Client: What is the target, and where does the binder sit?

Consultant: It is a DUF3783 domain-containing protein from Thermotogota, and the site spans helices and a neighbouring strand. All structures and binding effects discussed here are computed, not measured.

Client: The target sequence is: MGSENPLVLYYTESEEEKRIVEEFFINYETIDCTGLEEKKLDSIISGEIEKASHKKWSSNHYSFMIFHKMESKEILEILKHIRQVSKSEWIFATTTENNLNWVLKDLLKELIEEHRNMHNIR

The starting nanobody (VHH) is: EVQLVESGGGLVQPGGSLTLSCAASGFTISSYNMAWYRQAPGKKRELVAYISDSGLRFYMKSVKGRFTISRDNAKNSVYLQMNSLRAEDTAVYYCAAMDDDNDEKYWGQGTLVTVSS

Predicted complex (target, then binder):
């Protein structure tokens, strides 16, 4: 049942942005992925959400939203409205058959690299 | 003058492939989010595929795994690779450019894709 419903996974090191996201997505199923960096994405989605106290990895202040099983029209509406409540630069992604097997931190590192390449940032 | 011009539409058999192209002039797509929409006769226009200026891509459910959106900012162009085409993919396909708020600012005139045996 839960695996067929839309899900928004988010990751941010900003407590202010966490409150904004939680309020914005009040009608959605969400997972706060801070503390889950060492878990596989599919494990997080299936409910393995026990948080680690380990702080070895930092997203270098990048913040992320990952959409799972969400229709394109709904994703677009989210993208249109989130900018009205948050001015932070969020990195967005969707789940794929391939990336579901990735450890979260490895996926986030890849997203940072892709983001930097698209914006020509060192 | 801003223009988006689609090309590559045509008649194709079920299971076949087509590549749609969208060439922009009068502006640089590098700072725009881009999308393909389609509209079949008697249906509402629907978002088929989206690609942001930072590489986020997503697709409508019925085309995911079959269609691939891409952009080439150096050529000022956006593409839609359509594989495993089905009769229900028959529609006029439109390219759109979206601002930072993802409001559609510019539209192409459309290119017809017909999937029929």
């Amino acid at each position: 049942m839960g695996s067929e419903n839309p899900l928004v996974l988010y990751y941010t090191e900003s407590e202010e942005e966490k409150r904004i996201v939680e309020e914005f997505f009040i009608n959605y199923e969400t997972i706060d992925c801070t503390g889950l960096e060492e878990k596989k994405l599919d494990s997080i989605i299936s409910g393995e959400i026990e948080k680690a106290s380990h702080k070895k990895w930092s997203s270098n202040h990048y913040s992320f939203m990952i959409f799972h099983k969400m229709e394109s029209k709904e994703i677009l509406e989210i993208l249109k409205h989130i900018r009205q409540v948050s001015k932070s630069e969020w990195i967005f992604a969707t789940t794929t058959e391939n990336n579901l097997n990735w450890v979260l931190k490895d996926l986030l590192k890849e997203l940072i690299e892709e983001h930097r390449n698209m914006h020509n940032i060192r | 003058e801003v223009q988006l011009v689609e090309s590559g539409g045509g008649l194709v058999q079920p299971g076949g492939s087509l590549t749609l192209s969208c060439a922009a002039s009068g502006f640089t797509i590098s700072s725009y989010n881009m999308a393909w929409y389609r509209q079949a006769p008697g249906k509402k226009r629907e978002l088929v595929a989206y690609i942001s200026d930072s590489g986020l891509r997503f697709y409508m459910k019925s085309v995911k795994g079959r269609f691939t959106i891409s952009r080439d900012n150096a050529k000022n162009s956006v593409y839609l690779q359509m594989n495993s085409l089905r009769a229900e993919d028959t529609a006029v396909y439109y390219c759109a450019a979206m601002d930072d708020d993802n409001d559609e600012k510019y539209w192409g005139q459309g290119t017809l894709v017909t999937v029929s045996s």

Numbering is sequential along each chain, not by an antibody scheme. How do the two meet?

Consultant: Target Leu76 and Leu79 form a hydrophobic patch, covered by the binder's framework Leu47, CDR2 Tyr50, Leu56 and Phe58, and CDR3 Met98 and Asn102. Binder Glu104 forms a salt bridge with target Lys80. Each nanobody variant is compared with the parent sequence, meaning the best design so far.

Client: What does mutating asparagine 102 to glycine do?

Consultant: It is predicted to impair binding severely. Asn102 rests against target Leu76 and Lys80, whereas the variant has no reliable docking position. Glycine removes that side chain and may loosen CDR3.

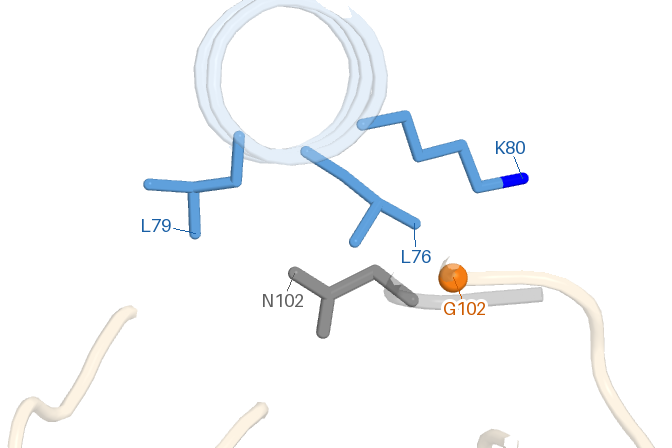
Asparagine 102 to glycine, overlaid on the parent pose by target Leu76, Leu79 and Lys80, with the old residue gray, the new orange and the target blue. Throughout, dashed lines are the polar contacts of just the one model drawn; the description keeps to bonds found in a majority of the models.

Client: And that mutation with serine 31 to threonine?

Consultant: Again, binding is predicted to be greatly impaired, with no dependable pose. Ser31, in CDR1, has no lasting target contact, and threonine there provides no rescue.

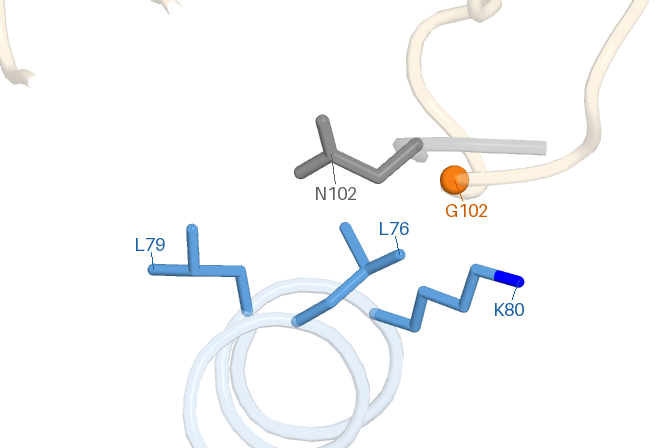
Asparagine 102 to glycine, overlaid on the parent pose near target Leu76, Leu79 and Lys80.

Client: What about tyrosine 50 to leucine, serine 54 to aspartate and glycine 55 to phenylalanine?

Consultant: This CDR2 trio is predicted to impair binding. Tyr50 covers the target's leucine patch, while Ser54 and Gly55 skim the target helix carrying Glu114 and Met118. The variant's placement is uncertain, so contacts cannot identify the cause.

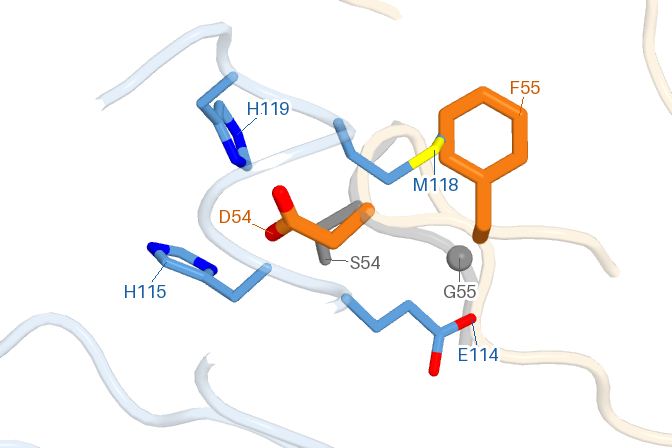
Serine 54 to aspartate and glycine 55 to phenylalanine, overlaid on the parent pose by target Glu114, His115, Met118 and His119.

Client: Serine 31 to threonine, glycine 55 to phenylalanine and asparagine 102 to glycine?

Consultant: Together they are predicted to impair binding sharply. No clear pose emerges, and the glycine mutation, damaging by itself, could account for that.

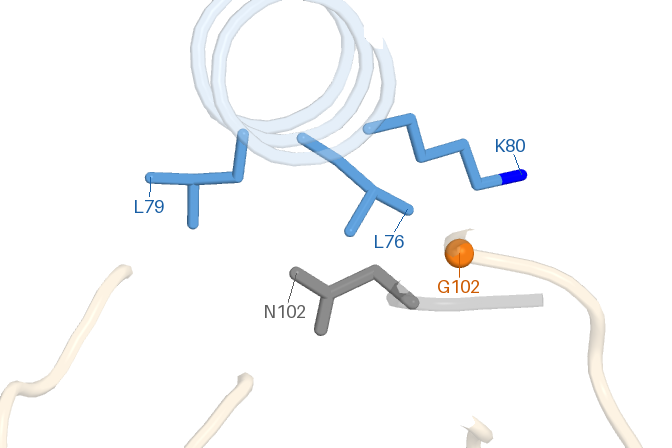
Asparagine 102 to glycine, superimposed on the parent pose beside target Leu76, Leu79 and Lys80.

Client: How about glycine 55 to phenylalanine with phenylalanine 58 to alanine?

Consultant: The pair is predicted to impair binding heavily. Phe58 lies against target Ser72, Ile75, Leu76 and Leu79, and the variant cannot be placed with confidence. The effects of removing one ring and adding another cannot be separated here.

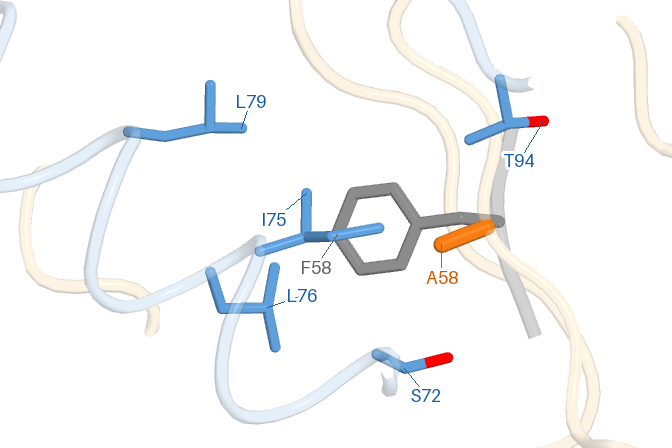
Phenylalanine 58 to alanine, with target Ser72, Ile75, Leu76 and Leu79.

Client: Tyrosine 50 to methionine, asparagine 102 to phenylalanine and glutamate 104 to aspartate?

Consultant: The prediction is badly impaired binding, without a trustworthy pose. All three original residues touch the target helix bearing Leu76 and Lys80. Altered packing or a shorter reach for the salt bridge could contribute.

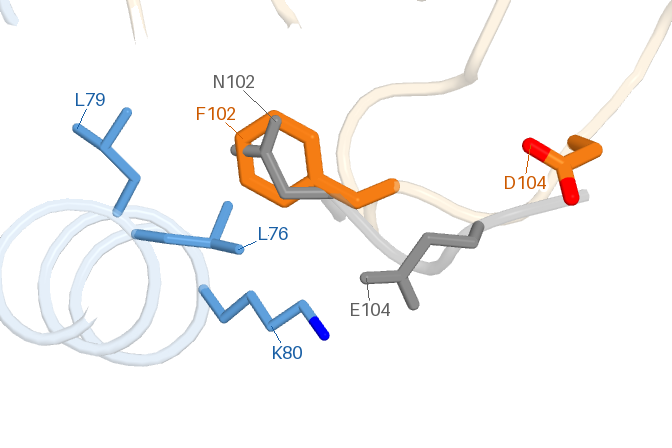
Asparagine 102 to phenylalanine and glutamate 104 to aspartate, with target Leu76, Leu79 and Lys80.

Client: Serine 54 to aspartate plus asparagine 102 to glycine?

Consultant: This too is predicted to impair binding greatly, so the starting design remains the parent sequence. Ser54 only brushes target His115 and His119 and their neighbours. The pose is unresolved, and aspartate apparently cannot offset losing Asn102.

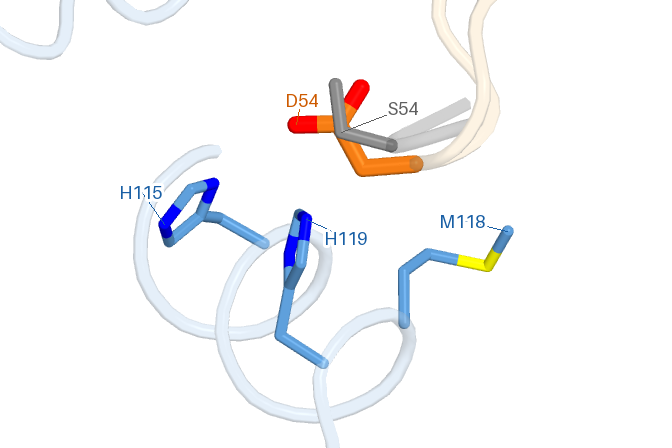
Serine 54 to aspartate, overlaid on the parent pose by target His115, Met118 and His119.

Client: What about serine 52 to asparagine, serine 54 to aspartate and phenylalanine 58 to alanine?

Consultant: These are predicted to improve binding, and all three enter the parent sequence. Asp54 now hydrogen-bonds to target His115 and His119, suitable donors for a carboxylate. Asn52 grazes target Phe92, and Ala58 keeps target Ser72 and Ile75 but leaves the leucines.

Binder Tyr59, Met60 and Lys61 gain backbone hydrogen bonds with target Ser72 or Glu71, perhaps because alanine allows a closer approach. Binder Leu47 and Lys64 lose hydrogen bonds, and Glu104 loses its salt bridge. No single mutation can take the credit.

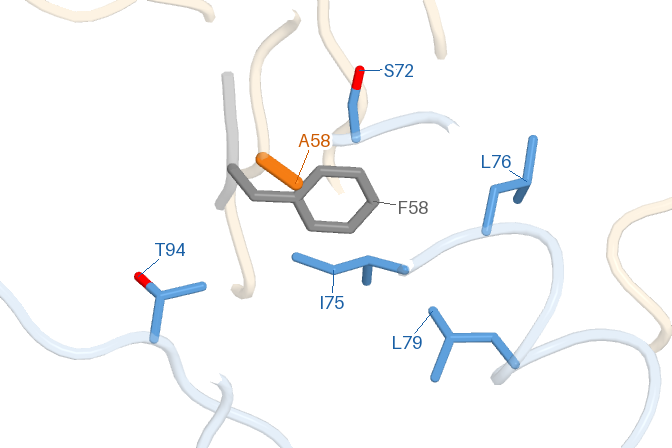
Phenylalanine 58 to alanine, beside target Ser72, Ile75, Leu76 and Leu79.

Client: Aspartate 54 to threonine with aspartate 100 to asparagine?

Consultant: That variant is predicted to impair binding markedly. Position 100 keeps its backbone hydrogen bond to target Arg83, but Thr54 loses both histidine bonds, making the missing carboxylate at 54 the likelier cause.

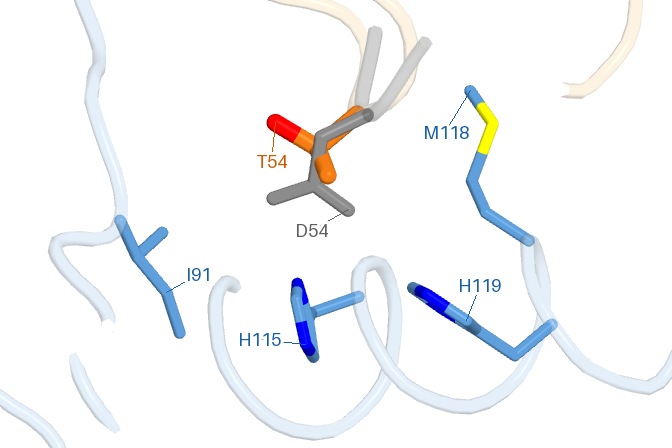
Aspartate 54 to threonine, with target Ile91, His115, Met118 and His119.

Client: And tyrosine 59 to arginine?

Consultant: On its own, it is predicted to impair binding severely. Tyr59 pairs backbone to backbone with target Ser72, and the variant has no settled pose. Arginine could make the same bond, so that contact does not explain the loss.

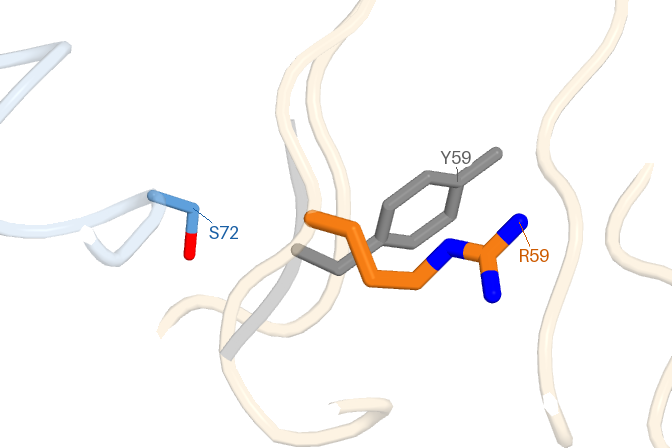
Tyrosine 59 to arginine, overlaid on the parent pose by target Ser72.

Client: What does tyrosine 50 to leucine do alone?

Consultant: It is predicted to improve binding and is carried forward. Leu50 keeps target Leu76 but gives up Leu79, and binder Leu47 regains its backbone hydrogen bond to target Ser72. A smaller hydrophobic side chain may seat better against this helix.

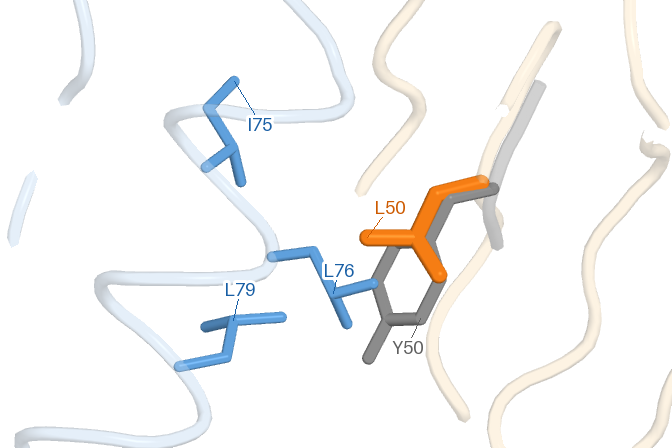
Tyrosine 50 to leucine, with target Ile75, Leu76 and Leu79.

Client: Glycine 55 to tryptophan, leucine 56 to methionine and methionine 98 to glutamate?

Consultant: The combination is predicted to impair binding and is not kept. Trp55 engages target Glu114 and Met118, Met56 reaches more hydrophobic surface, and Glu98 adds a salt bridge to target Lys80. However, binder Asp54 loses its bond to target His119, Asp100 its bond to target Arg83, and Asn102 its contact with target Leu76. Those losses, or placing a charge beside the leucine patch, may outweigh the gains.

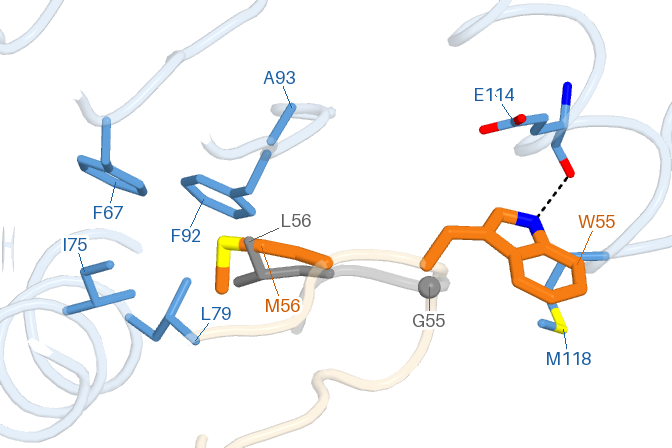
Leucine 56 to methionine and glycine 55 to tryptophan, with target Phe67, Leu79, Phe92, Glu114 and Met118.

Client: Tyrosine 32 to serine with glycine 55 to phenylalanine?

Consultant: Binding is predicted to improve, and both join the parent sequence. Where glycine hardly reaches target Met118, Phe55 nestles among target Ile91, Ala93, Leu111, Glu114, His115 and Met118, and its backbone bonds to that of target Thr94. Filling this largely hydrophobic pocket probably helps, though the mutation is not isolated; position 32 has no stable contact either way.

Leu50, Asp54 and Phe55 are now all present, although together they are predicted to impair the starting design's binding. The surrounding sequence appears to matter.

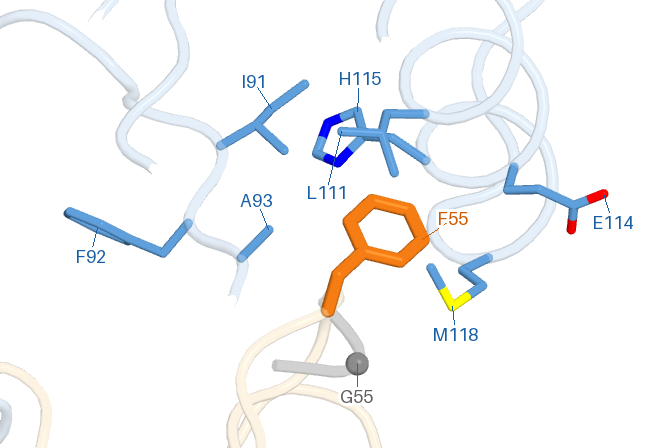
Glycine 55 to phenylalanine, with target Ile91, Ala93, Leu111, Glu114, His115 and Met118.

Client: How about phenylalanine 55 to tyrosine, aspartate 101 to glutamine and asparagine 102 to serine?

Consultant: They are predicted to impair binding greatly. Tyr55 retains only target Glu114 and Met118, suggesting that its hydroxyl suits the pocket poorly. Gln101 loses a faint contact with target Lys80, and Ser102 loses asparagine's hold on target Leu79 and Lys80. A new salt bridge from binder Asp100 to target Arg83 does not compensate.

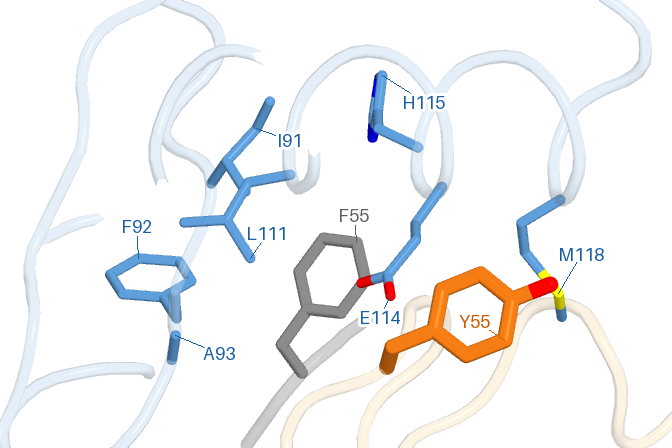
Phenylalanine 55 to tyrosine, with target Ile91, Ala93, Leu111, Glu114 and Met118.

Client: Asparagine 52 to leucine, leucine 56 to glutamine and aspartate 103 to glutamate?

Consultant: A large impairment of binding is predicted. Position 52 stays marginal, and 103 keeps its salt bridge to target Lys80. Gln56 hydrogen-bonds to target Thr94 but abandons target Phe67, Ile75, Leu79 and Phe92, while binder Asp54 loses target His115. The new polar bonds seem a poor trade for hydrophobic burial.

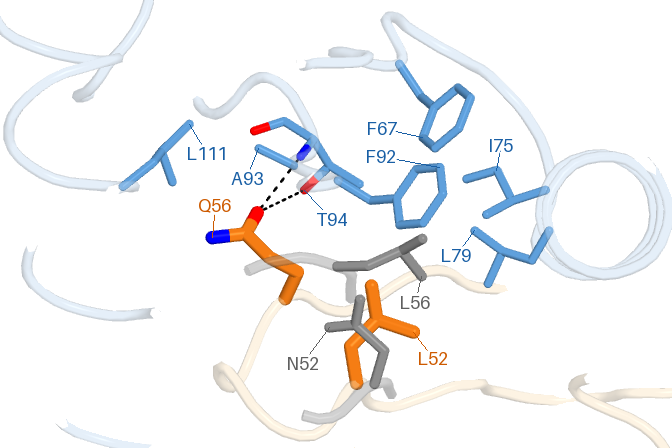
Leucine 56 to glutamine and asparagine 52 to leucine, with target Phe67, Ile75, Leu79, Phe92 and Thr94.

Client: And leucine 56 to lysine?

Consultant: This mutation is predicted to impair binding drastically, leaving no credible pose. Leu56 occupies that same hydrophobic cluster, where burying a charge is probably costly.

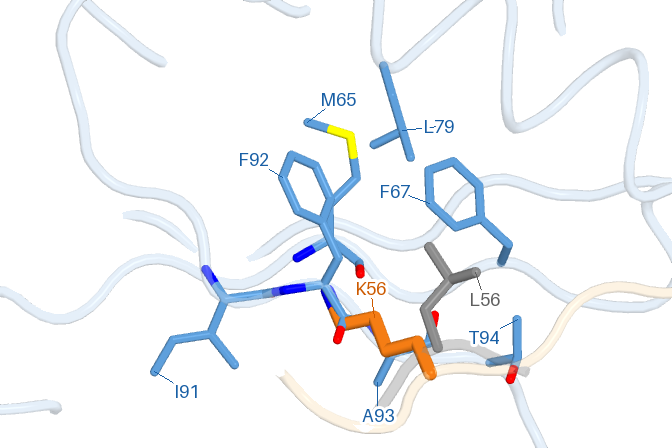
Leucine 56 to lysine, overlaid on the parent pose by target Phe67, Leu79 and Phe92.

Client: Leucine 50 to glycine, arginine 57 to lysine and glutamate 104 to arginine?

Consultant: They are predicted to impair binding severely, so the parent sequence stands. Leu50 contacts target Leu76, Arg57 makes a backbone hydrogen bond to target Thr94, and Glu104 skims target Leu76 and Lys80. The variant's pose is uncertain, but lost packing or repulsion from that lysine could contribute.

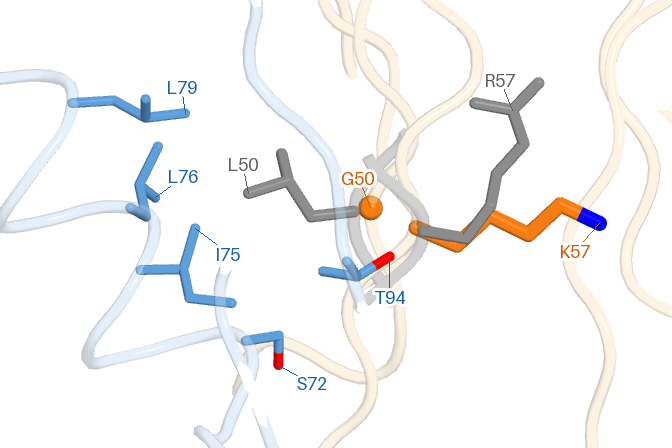
Arginine 57 to lysine and leucine 50 to glycine, overlaid on the parent pose by target Ser72, Leu76 and Thr94.

Client: Which design is best overall?

Consultant: The one carrying Ser32, Leu50, Asn52, Asp54, Phe55 and Ala58. It is predicted to improve binding greatly over the start, and its modelled interface is confident.

Its sequence is: EVQLVESGGGLVQPGGSLTLSCAASGFTISSSNMAWYRQAPGKKRELVALINDDFLRAYMKSVKGRFTISRDNAKNSVYLQMNSLRAEDTAVYYCAAMDDDNDEKYWGQGTLVTVSS

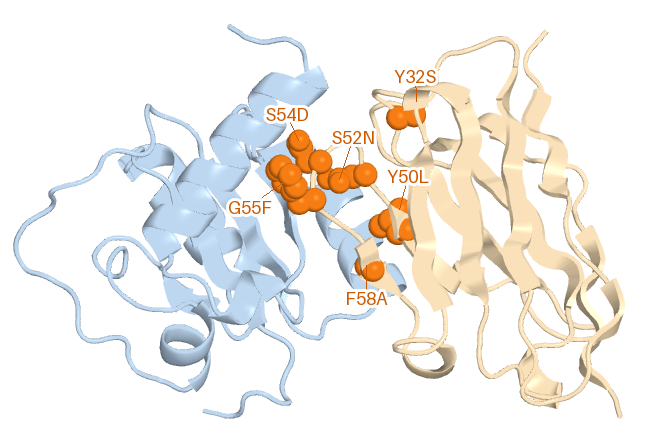
The final complex, with the target pale blue, the binder pale orange and the side chains that differ from the start as orange spheres.

Client: So what does this target want from a binder?

Consultant: The predictions favor an interface centred on CDR2: aspartate at 54 for target His115, phenylalanine at 55 for the pocket between strand and helix, and leucine at 56 for the cluster around target Phe67 and Phe92. Binder Leu47, Leu50 and Met98 give target Leu76 a hydrophobic cover. Backbone bonds from binder Arg57 and Tyr59 through Lys61 secure target Thr94, Ser72 and Glu71, with a small residue at 58 fitting this arrangement. In CDR3, Asn102 bonds to the backbone of target Leu79, and acidic Asp103 pairs with target Lys80.

The predictions disfavor lysine at 56, arginine at 59 and glycine at 102. Evidence from combined mutations also argues, less firmly, against glycine at 50, threonine at 54, tyrosine or tryptophan at 55 and glutamine at 56. They favor judging each mutation alongside its neighbours, since added contacts alone do not ensure better predicted binding.